The starting design is a 75-residue helical minibinder modelled against a GIY-YIG nuclease superfamily protein from unclassified Candidatus Omnitrophota. All structures and binding effects described here are computational predictions, with no experimental measurement behind them.

Target sequence: MKKIKRKACFHVYILQCKNGTYYTGFTNDLKRRFKEHSTGRGARFLRGKGPFKLVYAKRYAYFLSAMRAERDVKKMSRKQKERLVAEHGNQSGMRLKG

Starting binder sequence: SEELIESVWELGGIAFFLIKAPNDKELQKQMRKLLRKVIKKFGKDALRKEIKKELGDNPDKMPYMNVVMKFLKAQ

A model of the two together, with the target as the first chain:
């Protein structure tokens, strides 16, 4: 079976909670999902832990690639995630806060 | 198994486009073909459990789970 070659837009991202804890997520609409998290309508884990900072996001054209990336990022140690965030933050590309 | 997990992710990818184009016969055919292959190798029950595990707890993935489960039930 050949993989679907149609392109879409998915993000794997990391939020930083008020207490510094990282949360890894997957979405097909980053602005909507961030707003959901920031208004208490998102992940149950994040309730009461805001405000949140979007400290990492990477776009993927394919569902399978984004799912694999999400699993890989979730398996990372805190130090590995910090390195990922530091490399991303130096690009000044993320401006969402909640 | 890793092969089962990645098969579920591929099913999710087909489901994403089926939400946009529910009557696309090529996507429907691809979905059914992959489901039959995975059922033959891993069994229907193992596949159902893995679909729920991988797609069931995130609102952004749940619509894909619903589409895959609809096709699975018809197999």
């Amino acid at each position: 079976m050949k993989k679907i070659k149609r392109k879409a837009c998915f993000h794997v991202y990391i939020l930083q909670c008020k207490n510094g804890t990282y949360y890894t997520g997957f979405t097909n609409d980053l602005k909507r999902r961030f707003k959901e998290h920031s208004t208490g309508r998102g992940a149950r884990f994040l309730r009461g832990k805001g405000p949140f900072k979007l400290v990492y996001a990477k776009r993927y054209a394919y569902f399978l690639s984004a799912m694999r990336a999400e699993r890989d990022v979730k398996k990372m140690s805190r130090k590995q995630k910090e390195r990922l965030v530091a490399e991303h933050g130096n690009q000044s590309g993320m401006r969402l806060k909640g | 198994s890793e092969e089962l997990i990645e098969s579920v992710w591929e099913l999710g990818g087909i489901a994403f486009f089926l939400i946009k184009a529910p009557n696309d016969k090529e996507l429907q055919k691809q979905m059914r073909k992959l489901l039959r292959k995975v059922i033959k190798k891993f069994g229907k029950d193992a596949l159902r459990k893995e679909i729920k595990k991988e797609l069931g707890d995130n609102p952004d993935k749940m619509p894909y789970m619903n589409v895959v489960m609809k096709f699975l039930k018809a197999q």

The binder's first helix lies against a target helix, with Trp9 resting on target Leu64, Met67, Arg68 and Arg71, and Glu2 and Glu6 pairing with those arginines. Further along, binder Phe17 meets the target's basic N-terminal loop. Binder residues 58–61 reach target Phe26, Thr27, Arg32, Arg33 and Glu70. Each mutant is built on and compared with the reference, the best design so far. Substitutions always refer to the binder.

Leu55Phe+Lys61Leu is predicted to impair binding. Position 55 stays against target Phe63. Leu61 keeps the contacts with target Phe26 and Met67 and adds Phe63, but cannot form lysine's salt bridge to Glu70, a plausible source of the loss.

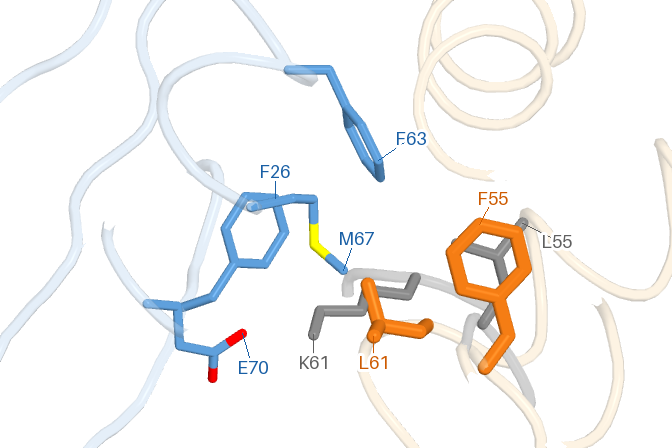
Lys61Leu and Leu55Phe near target Phe26, Phe63, Met67 and Glu70, with old side chains gray, new ones orange and target residues blue. Throughout, dashed lines are the polar contacts of just the one model drawn; the text follows the consensus of the predictions, so the two can differ.

Lys33Ala+Lys61Gln scores below the reference. Ala33 no longer reaches target Met1, while Gln61 leaves target Phe26 and holds Glu70 by a hydrogen bond alone. Binder Asn58 and Asp60 also lose hydrogen bonds, suggesting that their loop is less well seated.

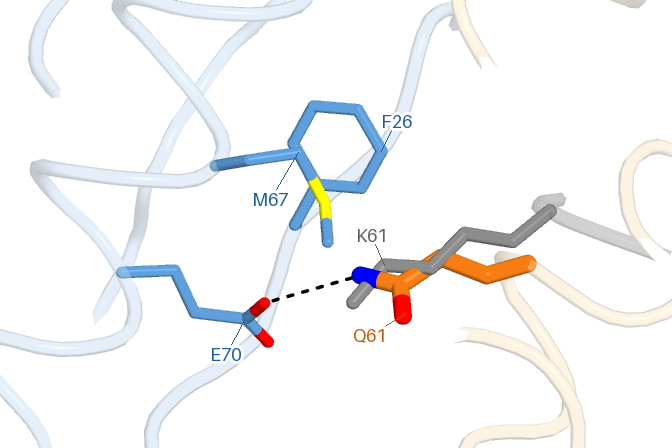
Lys61Gln with target Phe26, Met67 and Glu70.

With Glu2Tyr+Glu54Met, predicted binding is reduced. Tyr2 only grazes target Arg71, where glutamate formed a salt bridge. Met54 finds no stable partner to compensate, and binder Lys61 ends up near the like-charged target Lys74.

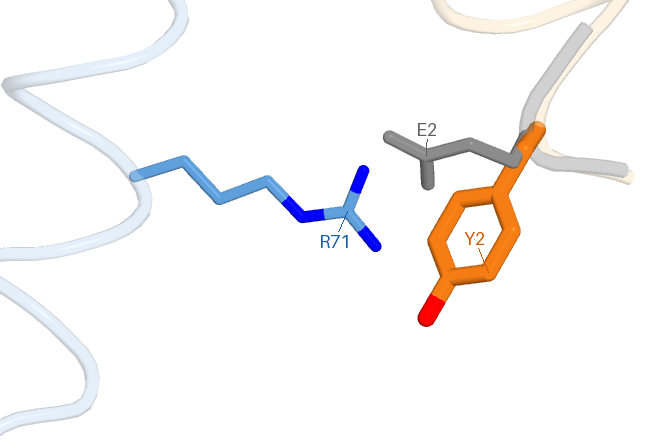
Glu2Tyr beside target Arg71.

Trp9Asp+Gly12Ile is computed to be strongly unfavorable, and no reliable pose is obtained. Aspartate probably cannot replace the broad ring that covered target Leu64, Met67 and two arginine side chains. Isoleucine may also crowd target Phe63.

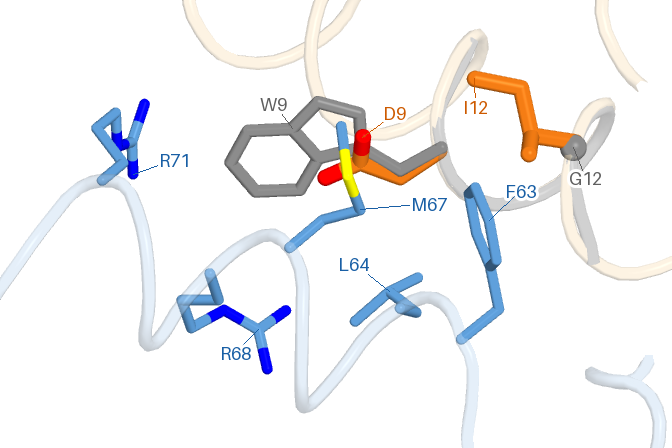
Trp9Asp and Gly12Ile overlaid on the reference pose, with target Phe63, Leu64, Met67, Arg68 and Arg71.

Gly13Asp+Phe17Glu is predicted to improve binding and becomes the reference. Asp13 reaches target Leu64, while Glu17 exchanges packing on target Ile4 and Arg6 for a salt bridge to Arg6. Binder Ile14, Asp24 and Leu27 lose contacts with the same loop. Acidic side chains seem to suit this basic region, although the two contributions cannot be separated.

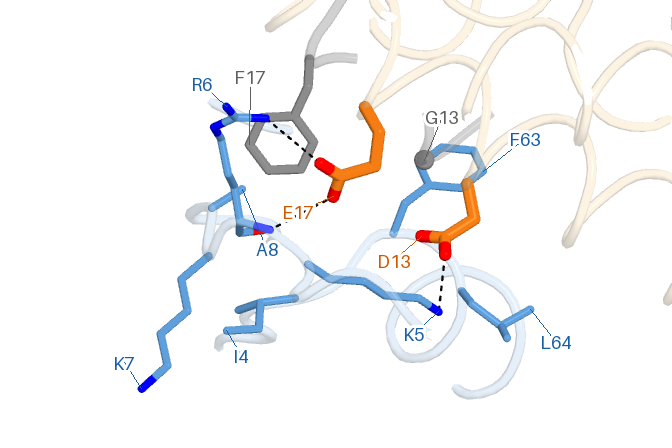
Phe17Glu and Gly13Asp with target residues Ile4 to Ala8, Phe63 and Leu64.

Ile5Ala+Pro59Tyr scores far below the reference. Ala5 retains little of isoleucine's contact with target Arg71, and Tyr59 loses the contact with target Arg33. Removing proline may also loosen the binder loop.

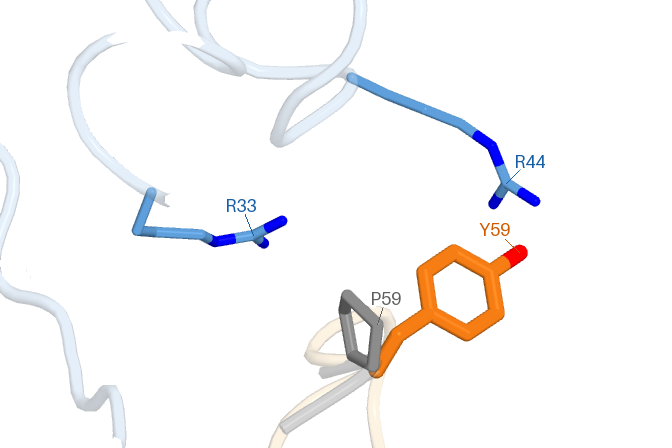
Pro59Tyr near target Arg33 and Arg44.

Trp9Tyr+Tyr64Phe is computed to be favorable and is carried forward. Tyr9 covers the same four target residues as tryptophan, and binder Phe64 sits against target Phe10 and Phe63, as tyrosine did in the preceding reference. These unchanged contacts do not explain the gain.

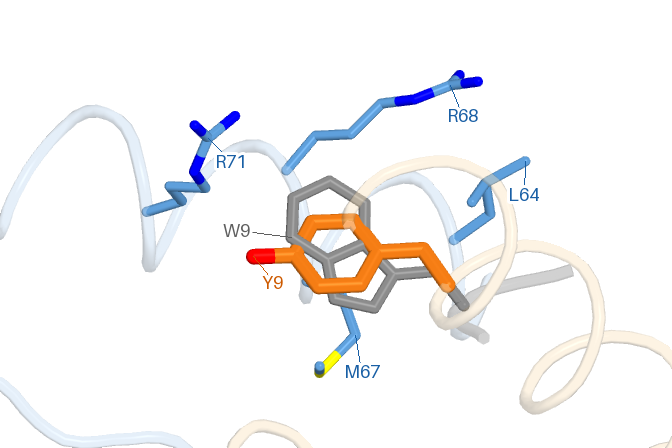
Trp9Tyr against target Leu64, Met67, Arg68 and Arg71.

Predicted binding is reduced by Glu10Val+Asp60Glu. Val10 settles on target Leu64, and Glu60 preserves the interactions with target Thr27 and Arg32. However, the longer acid approaches target Glu36, and binder Pro59 parts from target Arg33. Repulsion and loop displacement may outweigh the added packing.

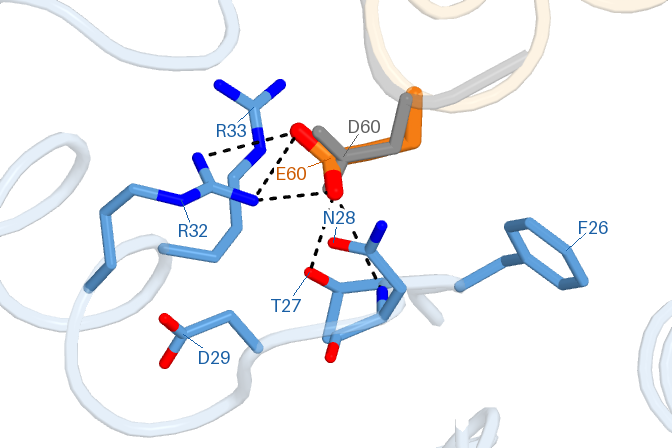
Asp60Glu with target Phe26, Thr27, Asn28, Asp29, Arg32 and Arg33.

Asp13Ile+Lys61Ile is predicted to impair binding severely, leaving the placement uncertain. Isoleucine can provide neither the hydrogen bond from Asp13 to the target Leu64 backbone nor the salt bridge from Lys61 to target Glu70. Either loss could be responsible.

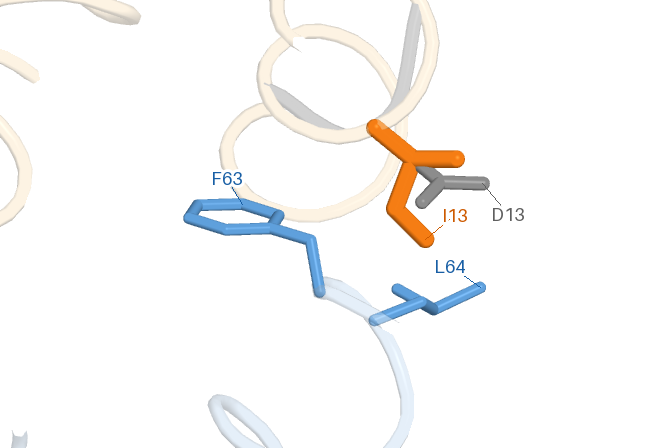
Asp13Ile overlaid on the reference pose, beside target Phe63 and Leu64.

Tyr9Phe+Glu10Lys+Pro59Val falls far below the reference and yields no dependable pose. It removes the hydroxyl at position 9, adds positive charge to a helix facing target arginines, and replaces the proline that met target Arg33. The individual effects are unresolved.

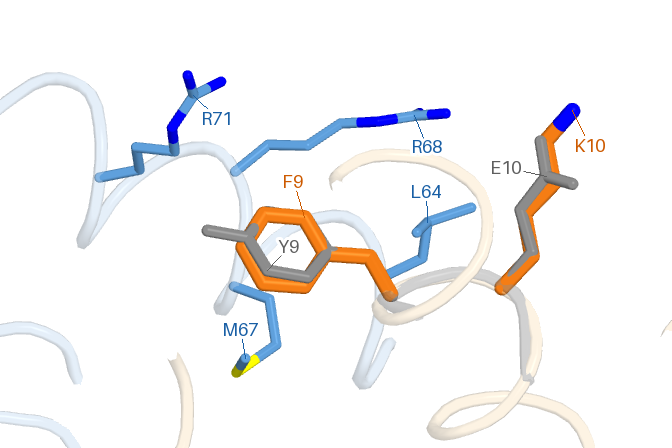
Tyr9Phe and Glu10Lys overlaid on the reference pose, with target Leu64, Met67, Arg68 and Arg71.

Glu2Tyr+Glu10Val+Asp13Tyr is computed to be unfavorable. Position 2 gives up salt bridges to target Arg71 and Lys75, and Val10 only brushes target Leu64. Tyr13 lies against target Phe63 and Leu64 but lacks the backbone hydrogen bond. Nonpolar contact appears to be a poor exchange for these polar interactions.

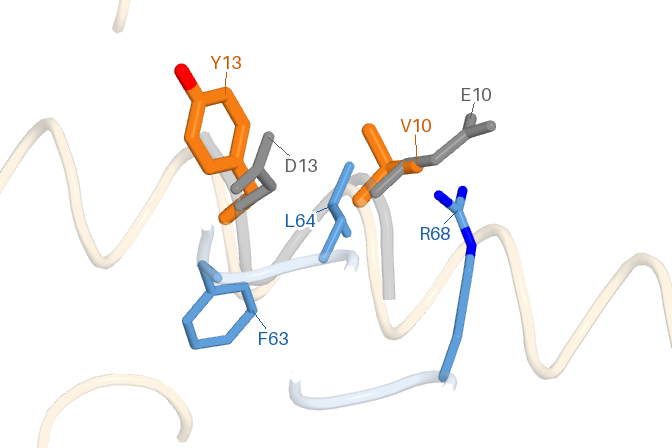
Asp13Tyr and Glu10Val near target Phe63, Leu64 and Arg68.

For Tyr9Pro+Phe16Trp, predicted binding is reduced. Pro9 still touches target Leu64 and Met67 but no longer covers Arg68 and Arg71, and proline tends to distort a helix. Trp16 keeps target Ala8 and Phe10 while trading Phe63 for Tyr62.

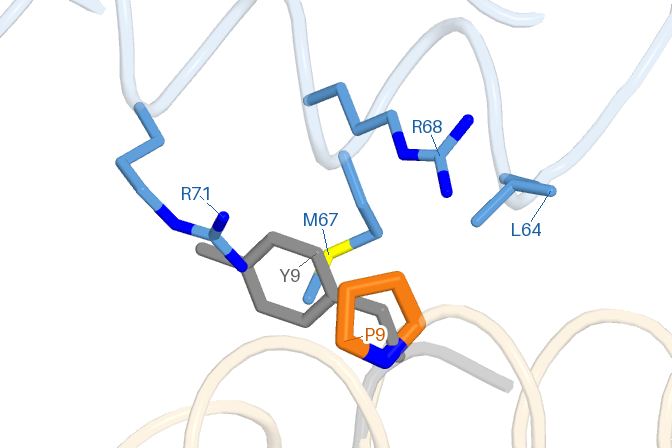
Tyr9Pro with target Leu64, Met67, Arg68 and Arg71.

Glu10Asn+Phe16Ser+Lys20Gln scores above the reference and replaces it. Asn10 contacts target Leu64, and Ser16 retains only target Phe63. Gln20 rests on target Arg6 and hydrogen-bonds to the Lys7 backbone, while binder Asp13 gains a bond to the target Phe63 backbone. Less bulk and less positive charge may let the helix settle closer to the basic loop.

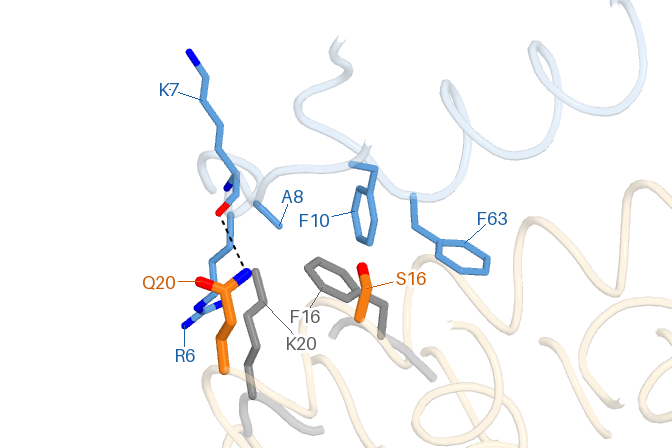
Phe16Ser and Lys20Gln with target Arg6, Lys7, Ala8, Phe10 and Phe63.

Glu17Ala+Lys61Tyr is predicted to impair binding greatly, and the model cannot place it with confidence. Alanine removes a salt bridge and a backbone hydrogen bond to target Arg6, while tyrosine removes the charge that paired with target Glu70. Both ends of this contact region probably suffer.

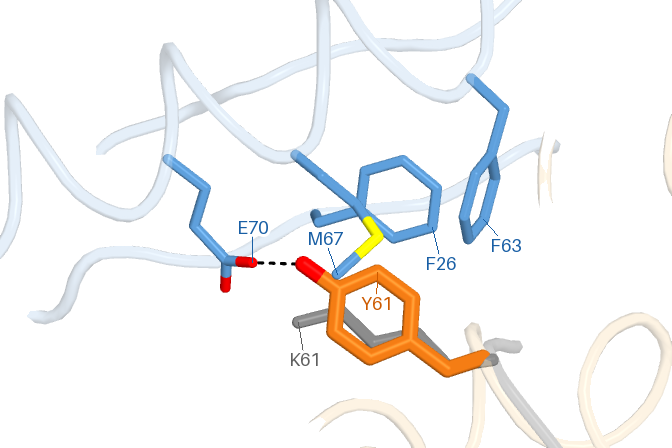
Lys61Tyr among target Phe26, Phe63, Met67 and Glu70.

Glu2Gln+Ile5Val leaves predicted binding essentially unchanged, so the reference is retained. Both positions lose steady contact with the target, but binder Glu6 picks up a salt bridge to target Arg71, which may compensate. The Glu2 salt bridges thus appear dispensable here, so their loss alone may not explain the Tyr2 mutants.

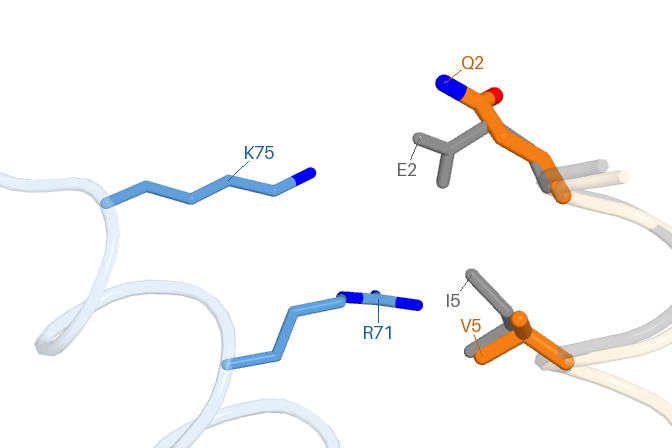
Glu2Gln and Ile5Val near target Arg71 and Lys75.

Asp60Tyr+Lys61Glu is computed to be highly unfavorable, with no trustworthy pose. Tyrosine cannot form the salt bridge to target Arg32, and glutamate would set a negative charge against target Glu70. The loop probably loses its charge match on both sides.

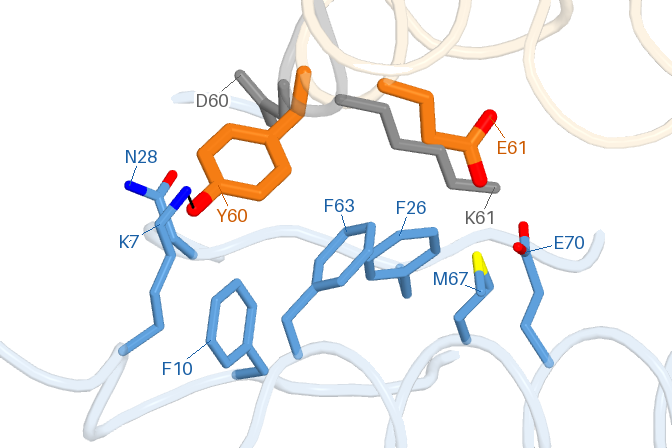
Asp60Tyr and Lys61Glu with target Lys7, Phe10, Phe26, Asn28, Phe63, Met67 and Glu70.

Predicted binding drops sharply with Ile5Leu+Asp60Glu+Phe64Asp, whose pose is unresolved. The substitutions reshape the contact with target Arg71, lengthen the acid at target Thr27 and Arg32, and put a charge where a ring met target Phe10 and Phe63. The last seems the most disruptive chemically, but it is not isolated.

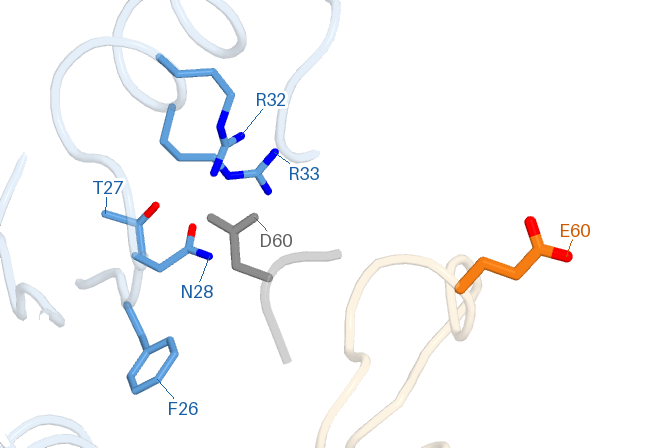
Asp60Glu overlaid on the reference pose, with target Phe26, Thr27, Asn28, Arg32 and Arg33.

Asn10Glu+Ala21Asp scores about level with the reference and is not adopted. Asp21 adds a salt bridge to target Arg6, while Glu10 has little contact with target Leu64. The effects may cancel, or Arg6, already paired with binder Glu17, may gain little from another acid.

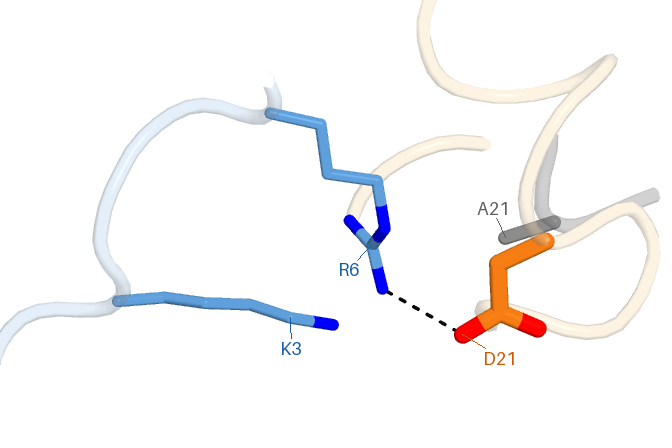
Ala21Asp beside target Lys3 and Arg6.

Glu6Leu+Leu27Gln+Asp60Thr is predicted to impair binding markedly. Leu6 and Thr60 give up salt bridges to target Arg68 and Arg32, respectively, and Gln27 makes no lasting contact. The binder shifts, and Asp13 and Gln20 each lose a hydrogen bond to the target backbone, suggesting that the two acids help hold it in register.

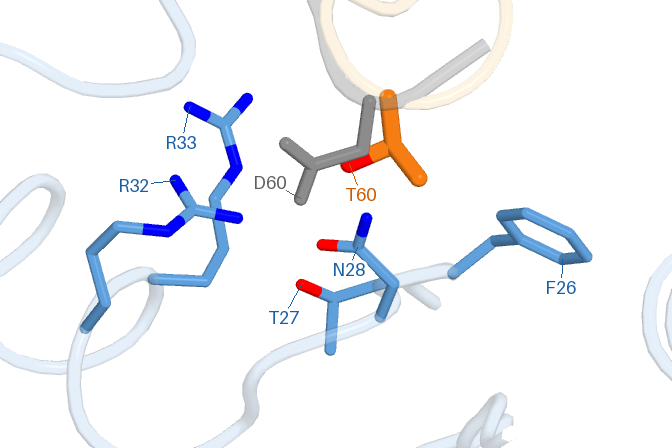
Asp60Thr with target Phe26, Thr27, Asn28, Arg32 and Arg33.

The best design carries Trp9Tyr+Glu10Asn+Gly13Asp+Phe16Ser+Phe17Glu+Lys20Gln+Tyr64Phe. Its predicted binding is greatly improved over the start, and its interface is modelled with confidence.

Final binder sequence: SEELIESVYNLGDIASELIQAPNDKELQKQMRKLLRKVIKKFGKDALRKEIKKELGDNPDKMPFMNVVMKFLKAQ

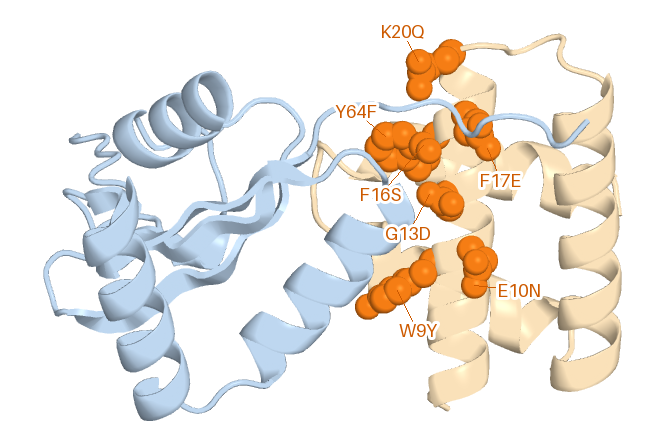
The final complex, with the target pale blue, the binder pale orange and side chains that differ from the start as orange spheres.

The predictions favor a binder that combines aromatic packing with well-placed charges, although every substitution was assessed in combination with others. On the first helix, they favor Tyr9 across target Met67, Arg68 and Arg71, with an acid at position 6 for Arg68. Asp13 suits target Lys5 and the backbone of Phe63 and Leu64. Glu17 and a neutral, polar Gln20 engage target Arg6 and the Lys7 backbone, and a small residue fits at position 16. Binder positions 2, 5, 10 and 21 tolerate some variation.

In the second contact region, the predictions favor Pro59 against target Arg33, the short acid Asp60 at target Thr27 and Arg32, Lys61 opposite target Glu70, and Phe64 on target Phe10 and Phe63. They argue against replacing residues 59–61, putting aspartate or proline at position 9, charging position 64, or exchanging the acids at positions 6, 13 and 17 for nonpolar side chains.